# Binder variants against a bacterial DUF523 domain-containing protein

The surface in question on this bacterial DUF523 domain-containing protein combines helices, a short stretch of strand and neighbouring loops. Small and aliphatic residues make up much of it, with a few polar side chains among them.

Target sequence: MNHEPPPPAPPKILVSMCVVGHPVRYNGAAKTAAHEALERWQREGRLVAVCPELAGGLGVPRPPAEIAGGASGQQVLSGHARIVDVNGTDVTTPFVAGAQTALALAQAHDCRFAILADGSPSCGSTFIYDGSFENRRHAGAGVTAALLRAHGIEVFADTEIDALDARLRQASQAG

Starting minibinder, 63 residues: RPETLKERVSLQEGFIELLQNGASLEEAKAIIKRLRDKGFYEAVEKFKEFAKRYVENPELIEQ

In silico complex, binder last:
């Protein structure tokens, strides 16, 4: 009789620090369901936390920043766009370094999925701002979300926790 | 010399640990000691700068 190997450990999820540190702002029924899944994953030891902007050397507090010219994170990664803060300072280098650190952490823990706070020039995954500092947004991804996606990691926004939970159930059932 | 990826990851883990444990001076000093013991001196300095923004009496981080 052949011995069967133990089942593989459940996959880990890369999560931005603000998503795990600020649950009180998500007090709807869908947000309540999102908090339940996040709490379950935390108890299961699945969460790997990161703050890409801090990992890249940016401080707290820091001036707000946007990807310039209506561009997105992929254009930043290819050298065709810059990230600029509200004072006009080019902050592209620390944002890219932070994205690279987030990717390295995800790879070290075999994260196939990520949950990132939406809207930032680093972690935005459904929308980002257009560089005008006039509260104008467009569909697009920040540099961290874009880099993770380029490496086959599925990225979900902090408003999409229920969708990730459904996705994880599909992955385990298709097995 | 520049930080290795291992040093940057350890620094990132320190940021998480401090914030998850309520940003106490005791926790900040424990994380500093651990980074220093690993020889991650650039990470020690960056972590001190970070922790000073969150702990009360940040002058005590310098010992």
């Amino acid at each position: 009789m052949n011995h069967e190997p133990p089942p593989p450990a459940p996959p880990k999820i890369l999560v931005s620090m603000c998503v795990v540190g600020h649950p009180v702002r998500y007090n709807g029924a869908a947000k309540t369901a999102a908090h339940e899944a996040l709490e379950r994953w935390q108890r299961e030891g699945r969460l790997v936390a990161v703050c890409p902007e801090l990992a890249g050397g940016l401080g707290v507090p820091r001036p707000p920043a946007e990807i310039a010219g209506g561009a997105s994170g992929q254009q930043v990664l290819s050298g065709h766009a810059r990230i600029v803060d509200v004072n006009g300072t080019d902050v592209t280098t620390p944002f890219v370094a932070g994205a690279q650190t987030a990717l390295a952490l995800a790879q070290a823990h075999d994260c196939r999925f990520a949950i990132l706070a939406d809207g930032s020039p680093s972690c935005g995954s459904t929308f980002i701002y257009d560089g005008s500092f006039e509260n104008r947004r467009h569909a697009g991804a920040g540099v961290t979300a874009a880099l993770l996606r380029a490496h086959g990691i599925e990225v979900f926004a902090d408003t999409e926790i229920d969708a990730l939970d459904a996705r994880l159930r599909q992955a385990s059932q298709a097995g | 010399r520049p930080e290795t990826l291992k040093e940057r990851v350890s620094l990132q883990e320190g940021f998480i640990e401090l914030l998850q444990n309520g940003a106490s001076l005791e926790e900040a000093k424990a994380i500093i000691k651990r980074l220093r013991d690993k020889g991650f001196y650039e990470a020690v300095e960056k972590f001190k700068e970070f922790a000073k923004r969150y702990v009360e009496n940040p002058e005590l981080i310098e010992q």

All structures here are predicted, and the binding outcomes are computed from their interfaces rather than measured. The starting design has no reliably modelled position on the target. Each step alters the best binder so far, called the parent, and is compared with it.

## Step 1: p.Gln20Asp

Modelling p.Gln20Asp gives improved binding to the target. The binder now takes a defined position, with Asp20, in its first helix, hydrogen bonding to target His22. A short carboxylate is a plausible partner for this loop histidine and may help locate the helix. The change is carried forward.

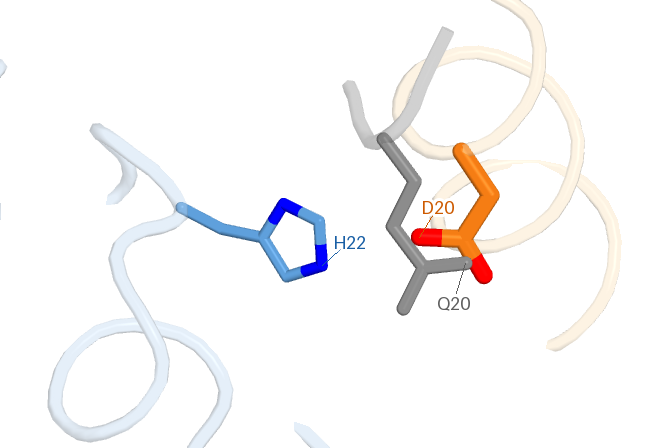
The p.Gln20Asp change beside target His22, with the old side chain gray, the new one orange and the target residue blue. Here and below, any dashes link polar atoms that lie close in one sampled model; the text goes by what most predictions agree on, which may be fewer bonds.

## Step 2: p.Phe15Trp

In the p.Phe15Trp variant, the binder's predicted hold on the target is weaker. The parent's Phe15, in helix 1, rests against target Leu54, whereas the variant cannot be placed reliably. Tryptophan is also hydrophobic and aromatic, so its extra bulk is the likely difficulty. The parent keeps Phe15.

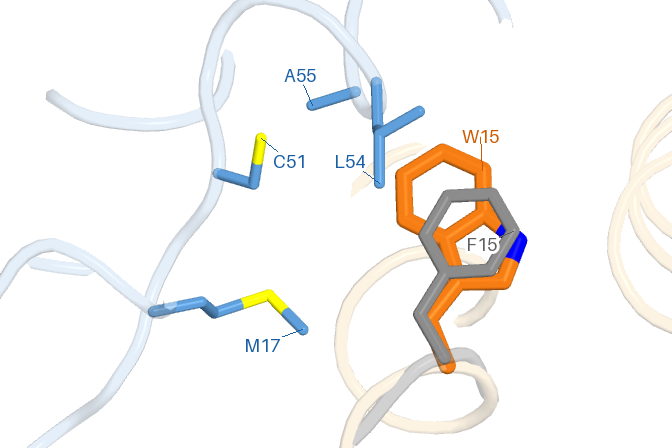
The p.Phe15Trp change with target Met17, Cys51, Leu54 and Ala55.

## Step 3: p.Leu19Arg

For p.Leu19Arg, predicted affinity falls sharply relative to the parent. Binder Leu19, in helix 1, lies against target His22, and with arginine no dependable complex emerges. A long, charged side chain may be hard to accommodate where leucine covers the histidine ring. The change is dropped.

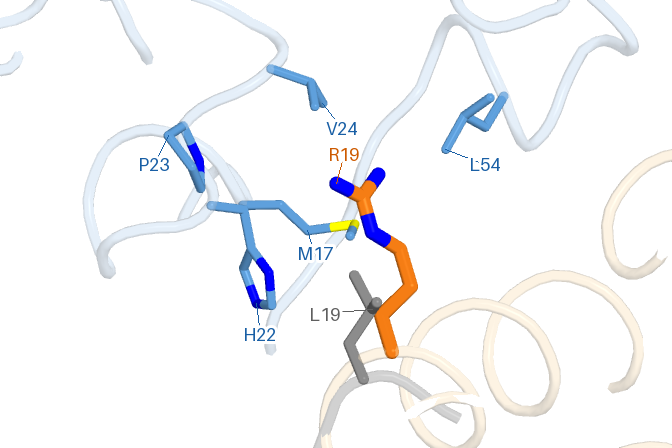
The p.Leu19Arg change with target Met17, His22, Pro23, Val24 and Leu54.

## Step 4: p.Glu3Met

The binder bearing p.Glu3Met is predicted to engage the target more tightly than the parent does. Glu3, in a binder loop, has no consistent partner, while methionine grazes target Ala55 and Gly57. Binder Lys46 also gains a hydrogen bond to the Gly57 backbone, so the benefit may be partly indirect. Met3 is carried forward.

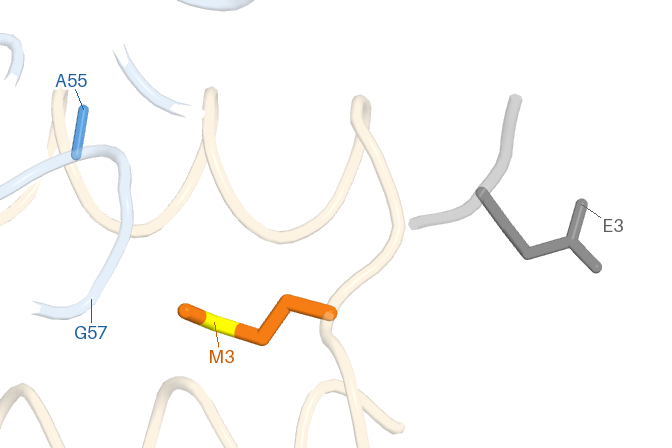
The p.Glu3Met change near target Ala55 and Gly57, with the old binder overlaid on the new pose.

## Step 5: p.Leu19Tyr

Modelling p.Leu19Tyr gives impaired binding. Tyrosine exchanges leucine's contact with target His22 for contacts with Pro23 and Val24, further along the same loop. This new packing apparently fails to make up for leucine's fit beside the histidine. Leu19 stays.

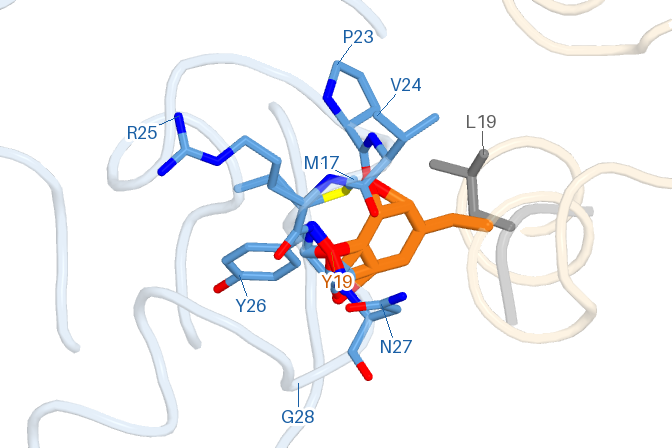
The p.Leu19Tyr change with target Met17 and the stretch from Pro23 to Gly28.

## Step 6: p.Arg8Leu

In the p.Arg8Leu variant, the computed hold on the target is much weaker. Arg8, in binder helix 1, lies along target Ala97 and Thr101, hydrogen bonding to Thr101 and to the Ala97 backbone. Leucine's side chain cannot make such bonds, which may explain why the variant has no settled placement. The parent is retained.

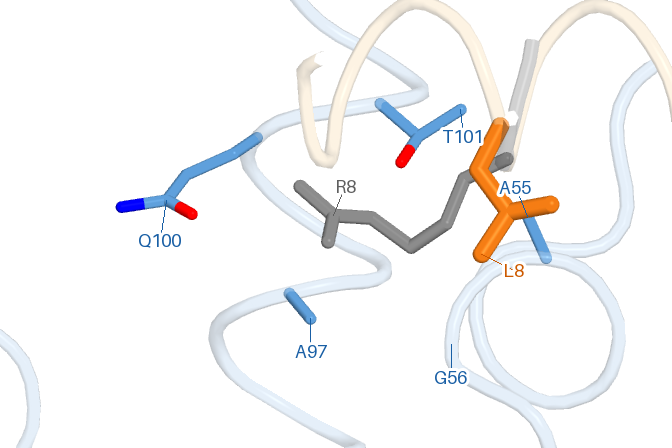
The p.Arg8Leu variant overlaid on the parent's pose, with target Ala55, Gly56, Ala97, Gln100 and Thr101.

## Step 7: p.Leu19Ser

For p.Leu19Ser, predicted affinity falls relative to the parent. Serine still meets target His22, so the contacts alone do not explain the result. A small polar side chain probably covers less of the ring than leucine does. The change is not kept.

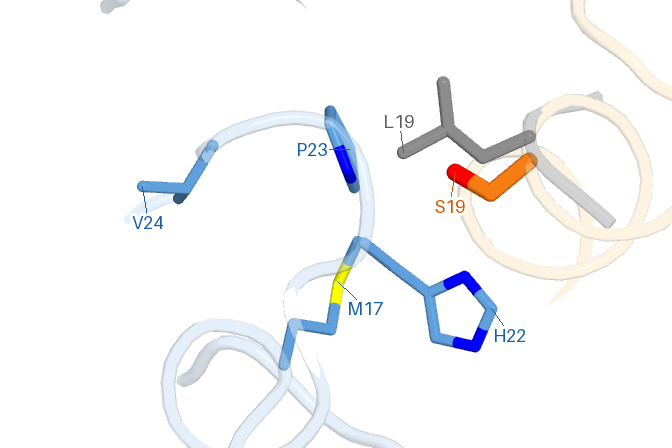
The p.Leu19Ser change with target Met17, His22, Pro23 and Val24.

## Step 8: p.Val9Ser and p.Leu19Phe

The binder bearing p.Val9Ser and p.Leu19Phe is expected to engage the target far less tightly than the parent does. In the parent's helix 1, Val9 brushes target Thr101, Ala104 and Leu105, and Leu19 meets target His22. The variant's position is uncertain. Lost nonpolar surface at one site or crowding at the other could be responsible, but neither change is tested alone. Both are dropped.

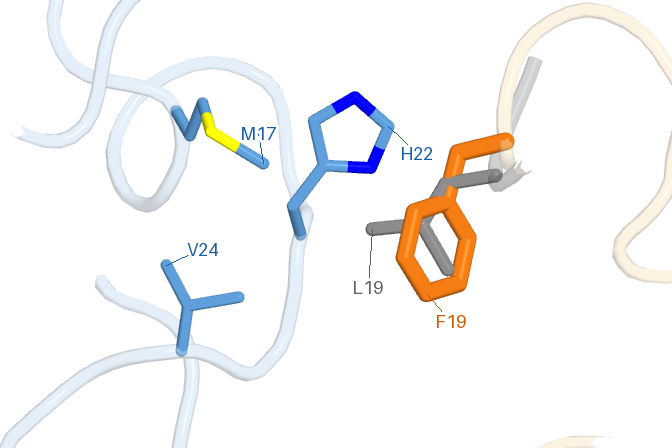
The p.Leu19Phe change overlaid on the parent's pose, with target Met17, His22 and Val24.

## Step 9: p.Phe50Glu

Modelling p.Phe50Glu gives severely impaired binding. From binder helix 3, Phe50 spans target Val24 and Leu54, and the glutamate variant finds no reliable position. Replacing a ring with a carboxylate beside these aliphatic residues probably sacrifices packing and adds the cost of stripping water from a charge. Phe50 stays.

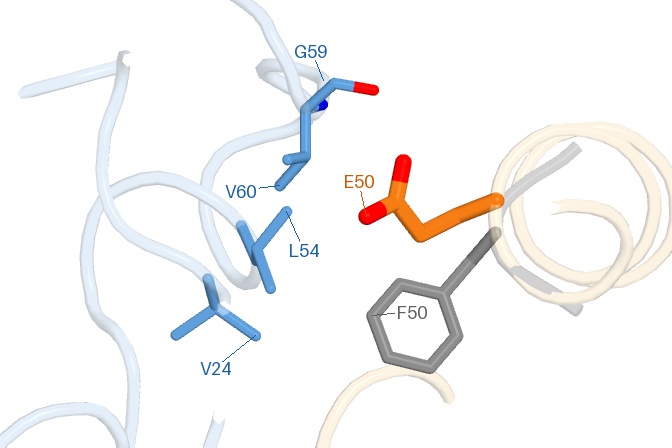
The p.Phe50Glu variant overlaid on the parent's pose, with target Val24, Leu54, Gly59 and Val60.

## Step 10: p.Phe15Met

In the p.Phe15Met variant, the predicted hold on the target is much stronger. Methionine keeps the contact with target Leu54, and the hydrogen bond from binder Asp20 to target His22, missing from the current parent's model, returns. Taken with the tryptophan result, this suggests that a slim, flexible hydrophobic side chain lets helix 1 seat better than a ring does. Met15 is carried forward.

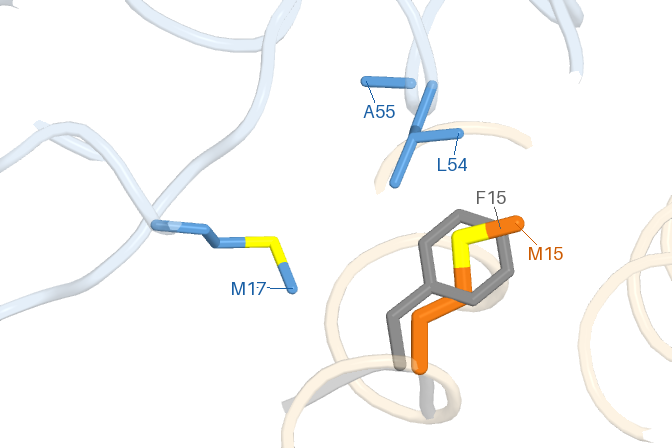
The p.Phe15Met change with target Met17, Leu54 and Ala55.

## Step 11: p.Phe50Met and p.Arg53Leu

For p.Phe50Met with p.Arg53Leu, predicted affinity falls steeply. Both sit in binder helix 3. Met50 keeps phenylalanine's contact with target Leu54 but loses Val24, while Leu53 keeps arginine's contact with target Val60 and adds Pro61.

Helix 1 is affected too. Binder Val9 gains packing against target Leu105, but binder Arg8 loses its bond to the target's Ala97 backbone, and binder Met15 leaves target Leu54. The whole binder may shift, though the effect cannot be assigned to either change. Neither is kept.

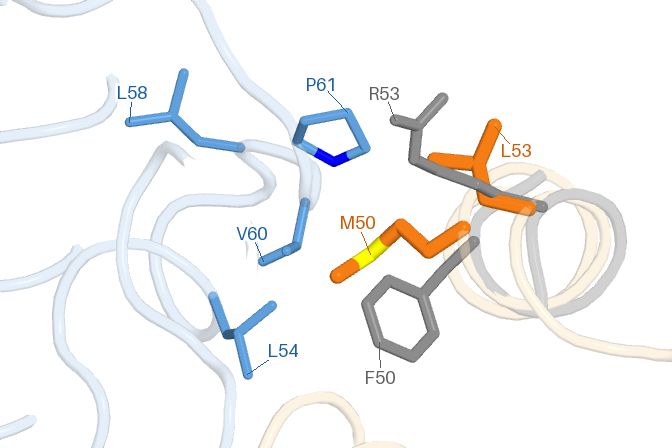
The p.Phe50Met and p.Arg53Leu changes near target Leu54, Leu58, Val60 and Pro61, with the old binder overlaid on the new pose.

## Step 12: p.Arg53Gln

The binder bearing p.Arg53Gln is predicted to engage the target less tightly than the parent does. Glutamine preserves the packing against target Val60 and even adds a hydrogen bond to its backbone, so the contacts do not account for the loss. Arginine's length or charge may matter, and it is retained.

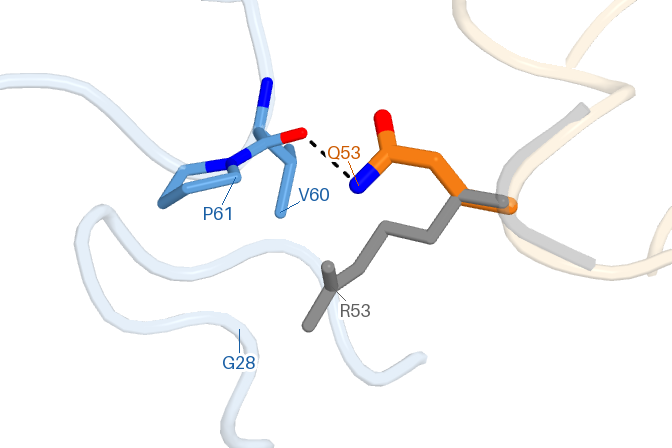
The p.Arg53Gln change with target Gly28, Val60 and Pro61.

## Step 13: p.Met3Asn and p.Leu19Tyr

Modelling p.Met3Asn with p.Leu19Tyr gives greatly impaired binding. The parent's Met3 skims target Ala55 and Gly57, and its Leu19 covers target His22, but the variant yields no trustworthy arrangement. Tyrosine alone is unfavorable in step 5, and a shorter, polar residue at position 3 may add to the cost. The parents differ, however, so their shares remain uncertain. Both changes are dropped.

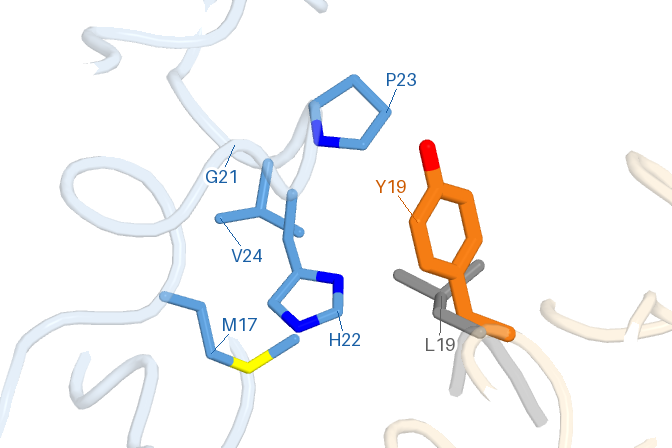
The p.Leu19Tyr change with target Met17, Gly21, His22, Pro23 and Val24.

## Step 14: p.Arg8Lys

In the p.Arg8Lys variant, the modelled hold on the target is much weaker. Although the positive charge remains, the binder again lacks a dependable position. Since leucine also fares badly here, the interaction with target Ala97 and Thr101 seems to need arginine's reach and its flat guanidinium group, which can donate hydrogen bonds in several directions. Arg8 stays.

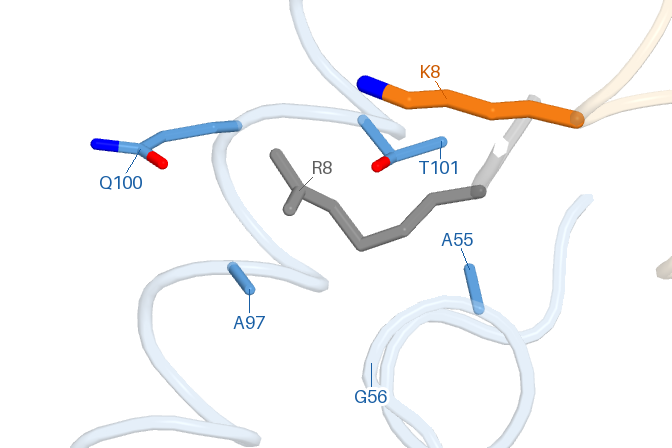
The p.Arg8Lys change with target Ala55, Gly56, Ala97, Gln100 and Thr101.

## Step 15: p.Gln12Met and p.Ile16Val

For p.Gln12Met with p.Ile16Val, predicted affinity rises relative to the parent. In binder helix 1, Gln12 contacts target Val50, Cys51 and Ala55 and hydrogen bonds to the Cys51 backbone. Methionine gives up that bond, keeps the packing and extends to target Met17 and Leu105.

The smaller Val16 retains isoleucine's contacts with target Met17 and Ala49, and binder Glu13 now meets target Leu105. Broader nonpolar packing plausibly outweighs the lost bond, but neither change can be credited separately. Both are carried forward.

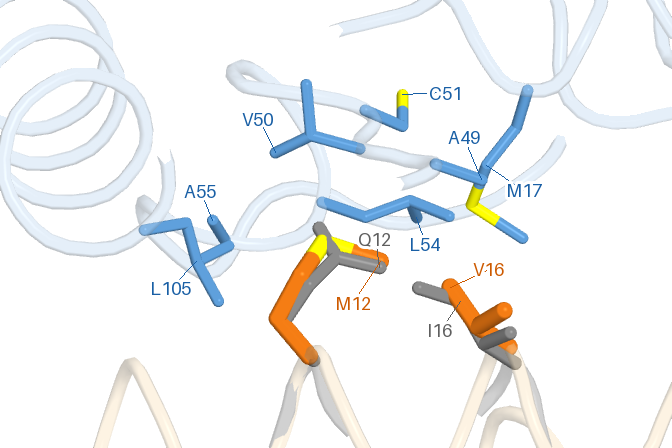
The p.Gln12Met and p.Ile16Val changes with target Met17, Ala49, Val50, Cys51, Leu54, Ala55 and Leu105.

## Step 16: p.Leu19His

The binder bearing p.Leu19His is expected to engage the target less tightly than the parent does. Histidine keeps the contact with target His22 and adds Pro23. However, binder Asp20 loses its hydrogen bond to His22, and binder Phe50 loses contact with target Val24. The polar ring appears to disturb neighbouring interactions with this loop. Leu19 stays.

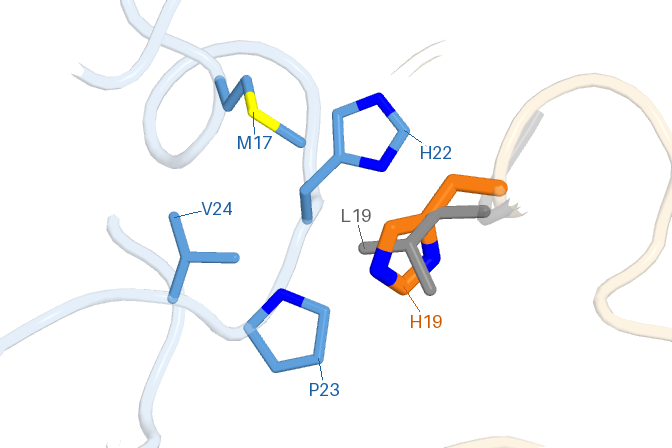
The p.Leu19His change with target Met17, His22, Pro23 and Val24.

## The design with p.Glu3Met, p.Gln12Met, p.Phe15Met, p.Ile16Val and p.Gln20Asp

The step 15 variant ranks highest in the series. Its predicted binding is far better than that of the starting design, and its interface is modelled with confidence.

Final sequence: RPMTLKERVSLMEGMVELLDNGASLEEAKAIIKRLRDKGFYEAVEKFKEFAKRYVENPELIEQ

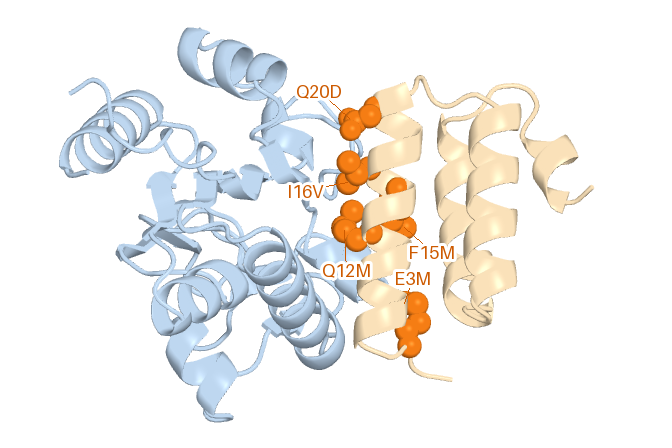
The final complex, with the target pale blue, the binder pale orange and side chains that differ from the start as orange spheres.

The predictions favor a nonpolar face of modest bulk on binder helix 1. Met12 reaches across the target patch from Met17 to Leu105, Met15 meets target Leu54, and Val16 covers target Met17 and Ala49. Position 15 does better with methionine than with either aromatic residue tried, while Met12 and Val16 are supported only as a pair. In the preceding loop, methionine is preferred to glutamate at position 3.

Polar anchors flank this face. Binder Arg8 hydrogen bonds to target Thr101, with binder Leu5 and Val9 resting on the same target helix. At the other end, binder Asp20 bonds to target His22 while Leu19 lies against it. Helix 3 completes the interface: its Phe50 bridges target Val24 and Leu54, its Arg53 meets target Val60, and its Lys46 and Tyr54 bond to the target backbone at Gly57 and Pro23, respectively.

On the binder, the predictions therefore favor keeping Arg8, Leu19, Asp20, Phe50 and Arg53. They argue against leucine or even lysine at position 8, bulky rings at 15, charged, polar or aromatic replacements at 19, a carboxylate at 50 and glutamine at 53.